The target is a restriction endonuclease from Actinoplanes, or possibly one domain of it.

Target sequence: MLADRVAALMRSGGWRHVTVTASMGNLGTDVVGVAADGRRWVLRCHRDPARLDPADVHRFADAVRQMRRAEVTMLVIAGTAPGPVLHAAAKAGVTVVDADSLSWWTSLQS

Starting binder sequence: MKKMTREEAAYILESLAKRSPKSTRKIAKKILKKFENSGKSPESTLKEFAKKTEGKGSLPELLEFMAKAKQIRLIKAA

A model of the two together, with the target as the first chain:
Amino acid sequence: MLADRVAALMRSGGWRHVTVTASMGNLGTDVVGVAADGRRWVLRCHRDPARLDPADVHRFADAVRQMRRAEVTMLVIAGTAPGPVLHAAAKAGVTVVDADSLSWWTSLQS
Amino acid sequence: MKKMTREEAAYILESLAKRSPKSTRKIAKKILKKFENSGKSPESTLKEFAKKTEGKGSLPELLEFMAKAKQIRLIKAA
């Protein structure tokens, strides 16, 4: 659901080759696409920020690094990110998109 | 939306002026200059950018820089 919404926003926003990948064990689902500038985006969508911890961020960042083909790495959540998660994401080069940011994204494409 | 500061908006516009698609860089520079010389709100200013660059491929950079700027602000506030 969240990942399908993000994929729809990316497709209507001009990203190409948008693909939704099934959850890798937990409640997360990945969306991959290529922006108009040619940069590859990888977004992991989490429904429940209360179950997200710094270790999850590090695992995501490591998985993306192994792919070696992402220029933009984002963690999308349906709420507010805990402070420890924000710090871990910043250190790992992961950008956090919270519920407010997602709403703004939606409004820009309406 | 969220409480974007004037410093955040300037950072986002400066970043867009350097790294957005070539066709939108001058637009970012013009909007930044206008923003610095007025009392216009950060949010209205970025929406103006989004509207003036609609269809020119700068939406990804705008979203990226907005999310990064917010992340920095939230970390500083913690």

All structures and binding effects described here are computed predictions, not experimental measurements.

The starting binder is our first template, and the first mutant is G57M+K68Y+Q71L. The predicted effect is strongly negative. In the template, binder G57 lies in a loop and grazes target A36, while K68 on helix 4 grazes target T95. Q71, on the same helix, packs against target V96 and hydrogen-bonds to the backbone of V94 and V96. A leucine side chain cannot make such bonds, which may be part of the trouble. However, the mutant cannot be placed reliably on the target, and no single swap can be blamed.

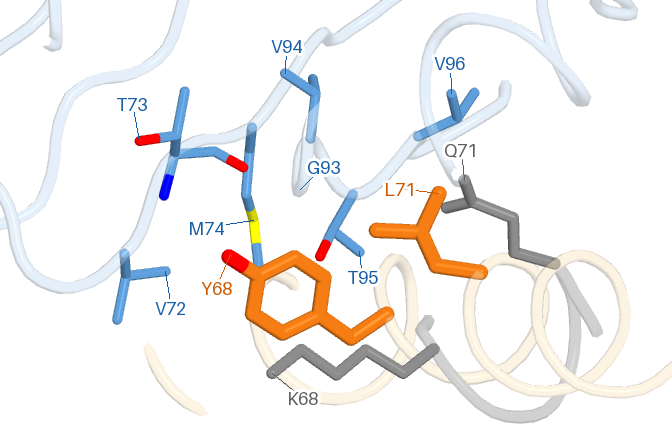
Q71L and K68Y near target V94, T95 and V96, with the mutant laid onto the template's pose; old side chains are gray, new ones orange and target residues blue. Each close-up shows one of several predicted models, with close polar atoms joined by dashes; some don't hold up in repeat predictions, and the text doesn't count them.

With K68D alone, the modelled interaction gets weaker. The aspartate does not keep the lysine's light touch on target T95, and binder Q71 loses its hydrogen bond to the target V94 backbone. A shorter, oppositely charged side chain may therefore unsettle a neighbour one helical turn away. K68 stays.

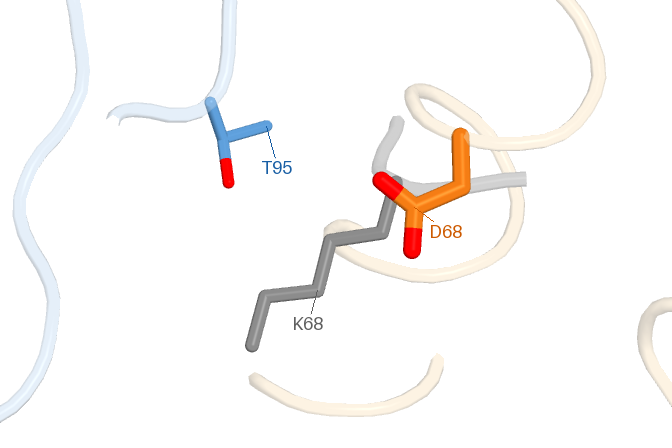
K68D on binder helix 4, beside target T95.

R19N, on helix 1, leaves the predicted interaction essentially unchanged. Neither arginine nor asparagine holds a contact with the target, so there is probably little to gain or lose. The swap is not adopted.

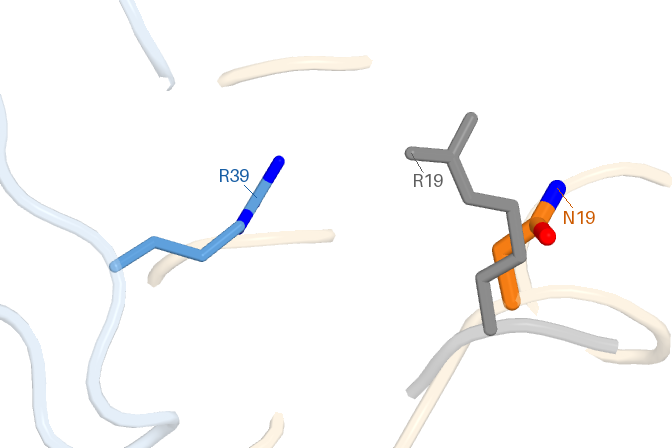
R19N on binder helix 1, shown with target R39.

Back in the binder loop, G57A has a negative predicted effect. Glycine only brushes target A36, whereas alanine rests against both A36 and D37. Note that more contact need not mean a better design. The loop may need a backbone shape that glycine adopts more easily, though the contacts do not show this. The template keeps G57.

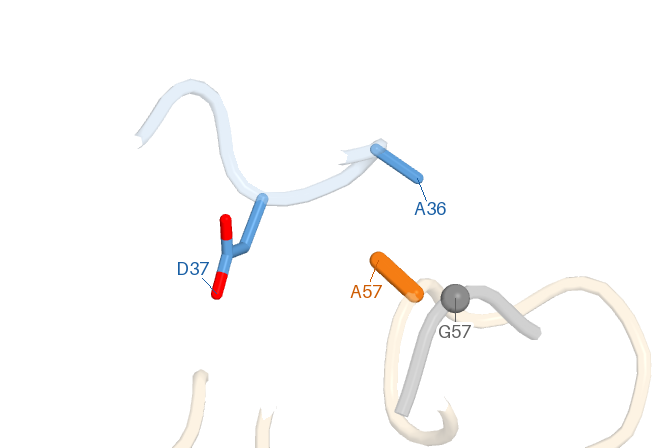
G57A next to target loop residues A36 and D37.

The next mutant is E43Q, and its predicted effect is neutral. The glutamate on helix 3 just reaches target W104, and the glutamine has no lasting contact. Neither the charge nor that glancing touch seems to count for much, and the template is left alone.

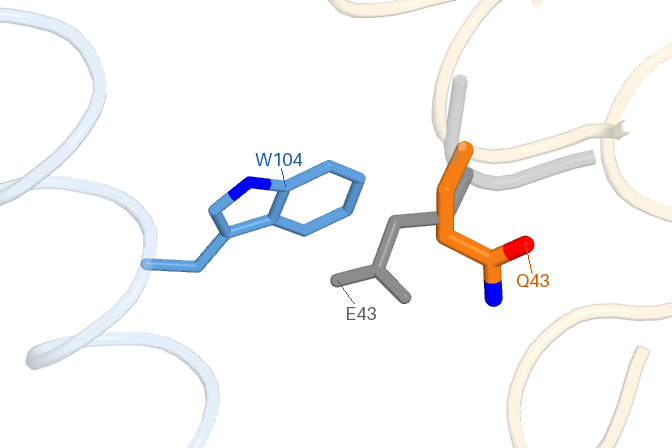
E43Q on binder helix 3, with target W104.

L46M+K47R+L63A weakens the modelled interaction. On helix 3, positions that had no stable contact gain faint ones, M46 with target W104 and R47 with target S107 and L108. On helix 4, L63 lies against target W15 and W105, but alanine reaches only W105. Lost hydrophobic packing is a plausible cause, although the swaps are not tested separately. None is kept.

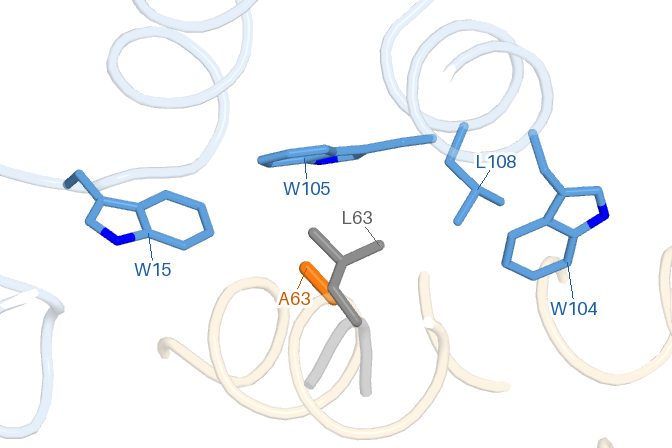
L63A among target W15, W104, W105 and L108.

For A50K, also on helix 3, the predicted effect is positive. Alanine scarcely reaches target L108, while lysine packs against it. Remember that lysine has a long hydrocarbon stem beneath its charge, which can cover a hydrophobic neighbour. Elsewhere, target W104 gains a backbone hydrogen bond with binder K2 and packing from binder K70, so the benefit may extend beyond the swapped position. This mutant becomes the template.

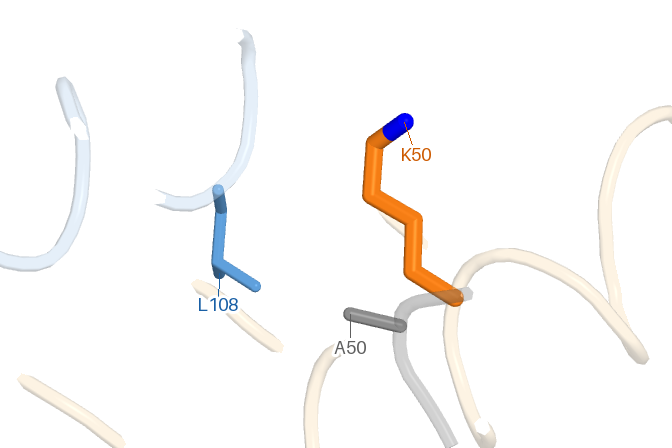
A50K on binder helix 3, beside target L108.

With M4V+L62V+I75S, the modelled interaction gets much weaker. In the template, binder M4 sits against target W104, L62 against target L108, and I75 against target L86 and H87. Each swap shortens a hydrophobic side chain, and serine also makes its position polar. Packing probably suffers across the interface, but the mutant has no dependable bound structure in which to check. All three swaps are dropped.

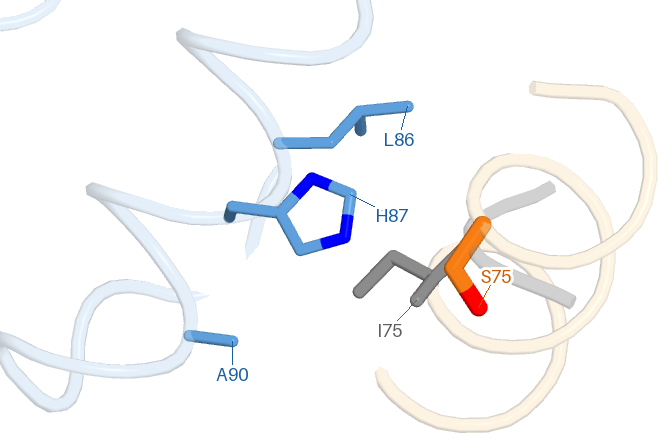
I75S near target L86, H87 and A90, with the mutant laid onto the template's pose.

K50A+L59R+L63F gives a negative predicted effect. Returning binder position 50 to alanine removes its contact with target L108 and undoes a helpful swap. On helix 4, R59 lies against target G13 just as leucine does. F63 keeps target W15 and W105 and adds W41, M74 and V97. With contacts lost in one place and gained in another, the net result cannot tell us what each swap does. The A50K template stands.

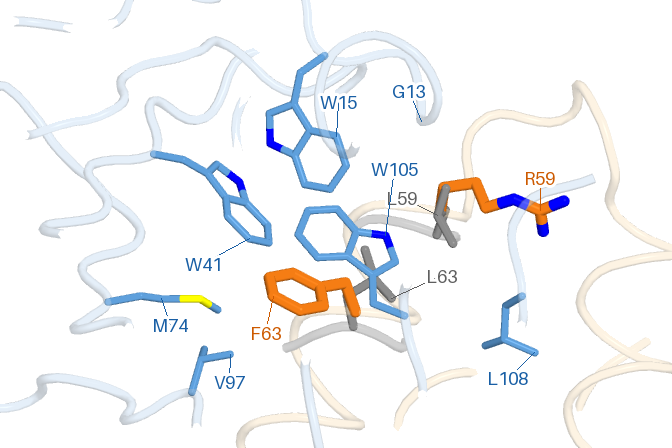
L63F and L59R, with target residues including G13, W15, W41, M74 and W105.

P60V makes the modelled interaction far weaker. The proline, early in helix 4, nestles against target W15, A35, D37 and W41, and valine keeps all of these but D37. That small difference hardly explains so large a drop. Proline restricts the backbone and often suits the first turn of a helix, so it may hold this segment in a shape that fits the target. P60 is retained.

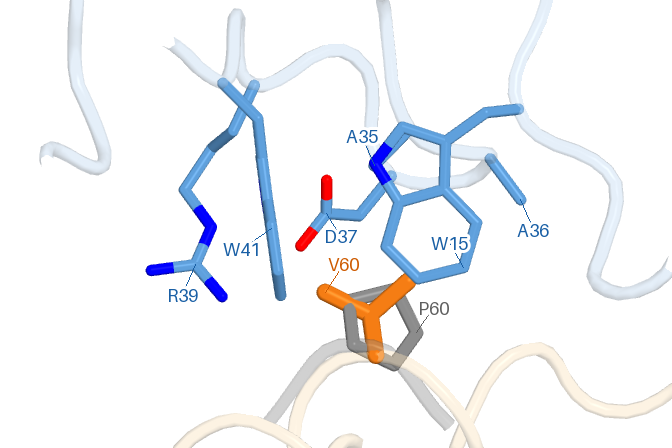
P60V among target W15, A35, D37 and W41.

The predicted effect of K2A+L59S+E64V is strongly negative. Binder E64 forms a salt bridge with target R39 and packs against M74; valine touches W41 and M74 but has no charge to offer. S59 only skims target G13 and W15, where leucine packs against G13. Binder position 2 keeps its backbone hydrogen bond with target W104 and loses the one with D100. Meanwhile, binder E61 pairs with target R39, and L63 shifts from target W15 to W41. Any of the losses could matter, and the substitute salt bridge does not rescue the mutant, which is discarded.

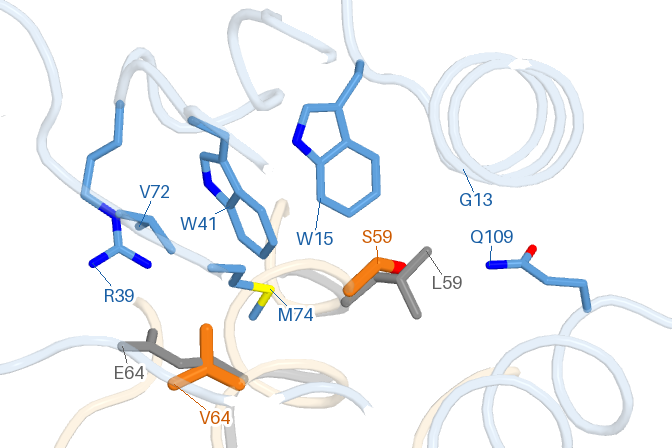
E64V and L59S, with target residues including G13, W15, R39, W41 and M74.

At the binder's N-terminus, M1E weakens the modelled interaction. Methionine rests on target S103, whereas glutamate finds no steady partner. Target W104 loses its hydrogen bond with binder K2 and its packing with K70. In exchange, binder E43 meets W104 and K50 hydrogen-bonds to the target L108 backbone. The trade appears to be a poor one, and the swap is not taken up.

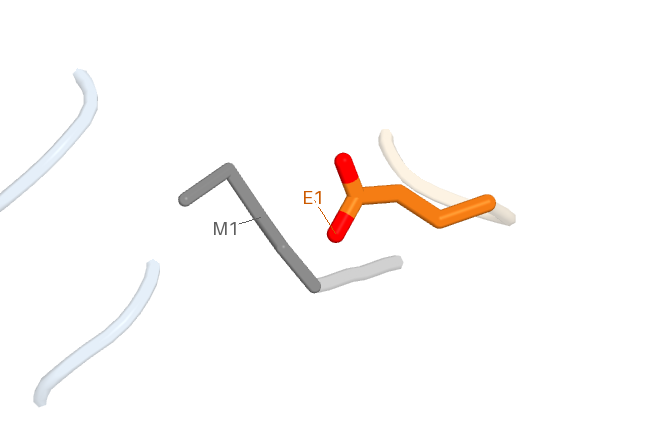
M1E, with the old binder laid onto the new pose and no target residue near enough to draw.

Now take L63F by itself: the modelled interaction gets stronger. Leucine contacts target W15 and W105, while phenylalanine gives up W15 and spans W41, M74, V97 and W105. The larger aromatic ring probably fills this hydrophobic patch better. The gain comes even though binder Q71 loses its hydrogen bond and packing with target V96, and I75 loosens from target H87. We can now infer that K50A, L59R or both dragged down the earlier triple mutant. The template becomes A50K+L63F.

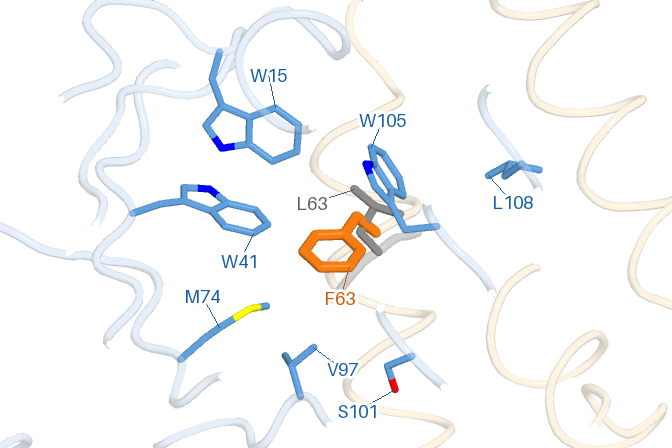
L63F surrounded by target W15, W41, M74, V97 and W105.

L59Q has a negative predicted effect. Both side chains lie against target G13, and binder K50 even gains a hydrogen bond to the target L108 backbone, so the contacts offer no clear explanation. Perhaps a polar amide is less suited than leucine to covering this surface. L59 stays.

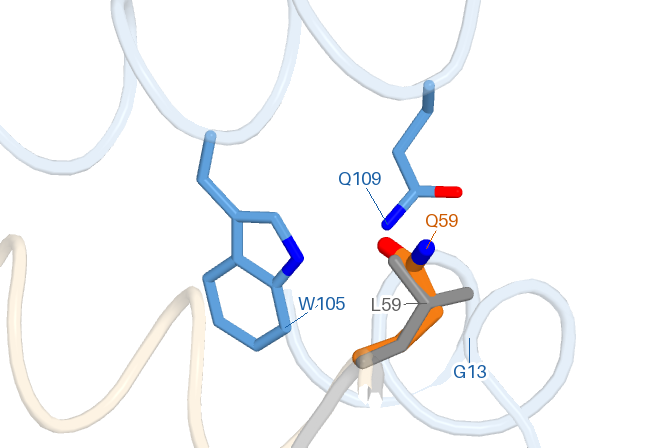
L59Q near target G13, W105 and Q109.

Toward the far end of helix 4, I75L makes the modelled interaction weaker. Isoleucine only brushes target L86, H87 and A90 in this template, and leucine packs more fully against them. Binder E61 also gains a salt bridge with target R39, and K70 packs against target D100. However, binder F63 loses target W41 while picking up Q109. A closer fit at one end of the helix may disturb the other end. The template keeps I75.

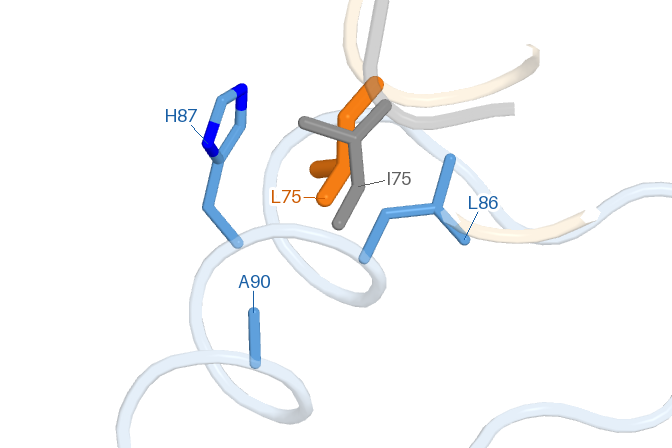
I75L facing target L86, H87 and A90.

For M1H+I12V+K70R, the predicted effect is positive. Binder position 1 trades packing on target S103 for a light touch on D100, and position 12 has no stable target contact before or after. R70 preserves the lysine's salt bridges with target D98 and D100 and its contact with W104, and adds packing against D100. Binder Q71 also regains its packing on target V96. Arginine's broad, flat charged group suits a site of carboxylates beside an aromatic ring, but K70R is not tested alone and cannot be given the credit. All three swaps enter the template.

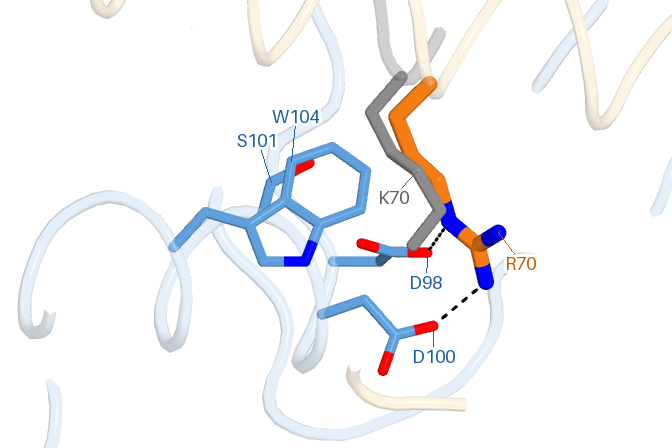
K70R with target D98, D100, S101 and W104.

S20A makes no appreciable difference to the modelled interaction. This binder loop position has no persistent target contact as serine or alanine. Binder K2 picks up packing on target D100 without evident benefit, and the swap is left out.

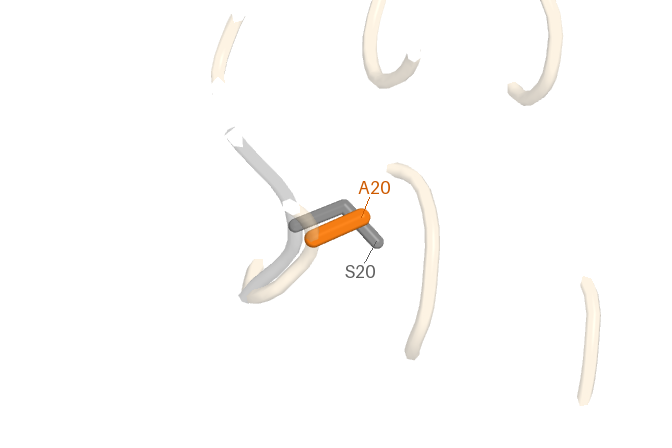
S20A in a binder loop, with no target residue close enough to show.

The best design overall is M1H+I12V+A50K+L63F+K70R. Its modelled interaction is far stronger than that of the starting binder, and its interface is predicted with confidence.

Final binder sequence: HKKMTREEAAYVLESLAKRSPKSTRKIAKKILKKFENSGKSPESTLKEFKKKTEGKGSLPELFEFMAKARQIRLIKAA

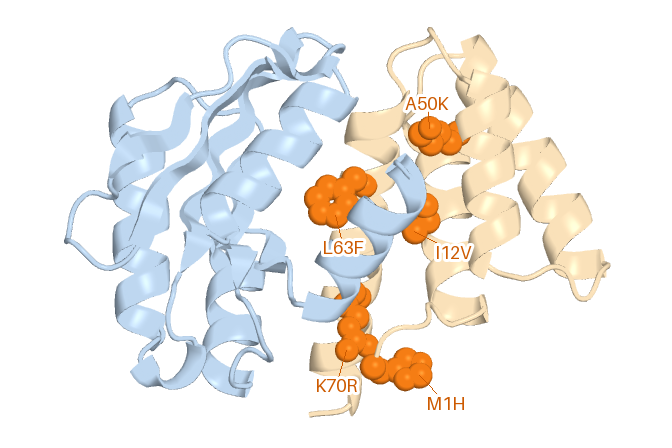
The final complex, with the target pale blue, the binder pale orange and side chains that differ from the start as orange spheres.

For this target, the predictions favor a binder that lays helix 4 across a tryptophan-rich hydrophobic surface and pairs with the charges around it. Binder position 63 does best with an aromatic ring against target W41, M74, V97 and W105. Position 60 prefers proline to valine against target W15, A35 and W41, and position 59 prefers leucine to glutamine beside target G13. From helix 3, a long side chain such as K50 helps to cover target L108 alongside binder K47, L62 and M66. Binder K2, M4 and E8 gather around target W104.

The favored design also has an acid at binder position 64 for target R39, arginine at 70 for target D98 and D100, and glutamine at 71 for the target backbone at V94 and V96. These assignments are less certain, since each position is changed only in combination with others. Binder L74 and I75 complete the interface at target L86, with isoleucine preferred to leucine at 75.

The predictions argue against enlarging binder G57, replacing P60, putting an acid at position 1 or 68, or trimming several hydrophobic contact residues together. The swaps tried at peripheral positions 19, 20 and 43 change little. Extra contact alone is no guide: what the predictions favor is fuller packing on the target's hydrophobic patch, with the binder's glycine, proline and complementary charges left in place.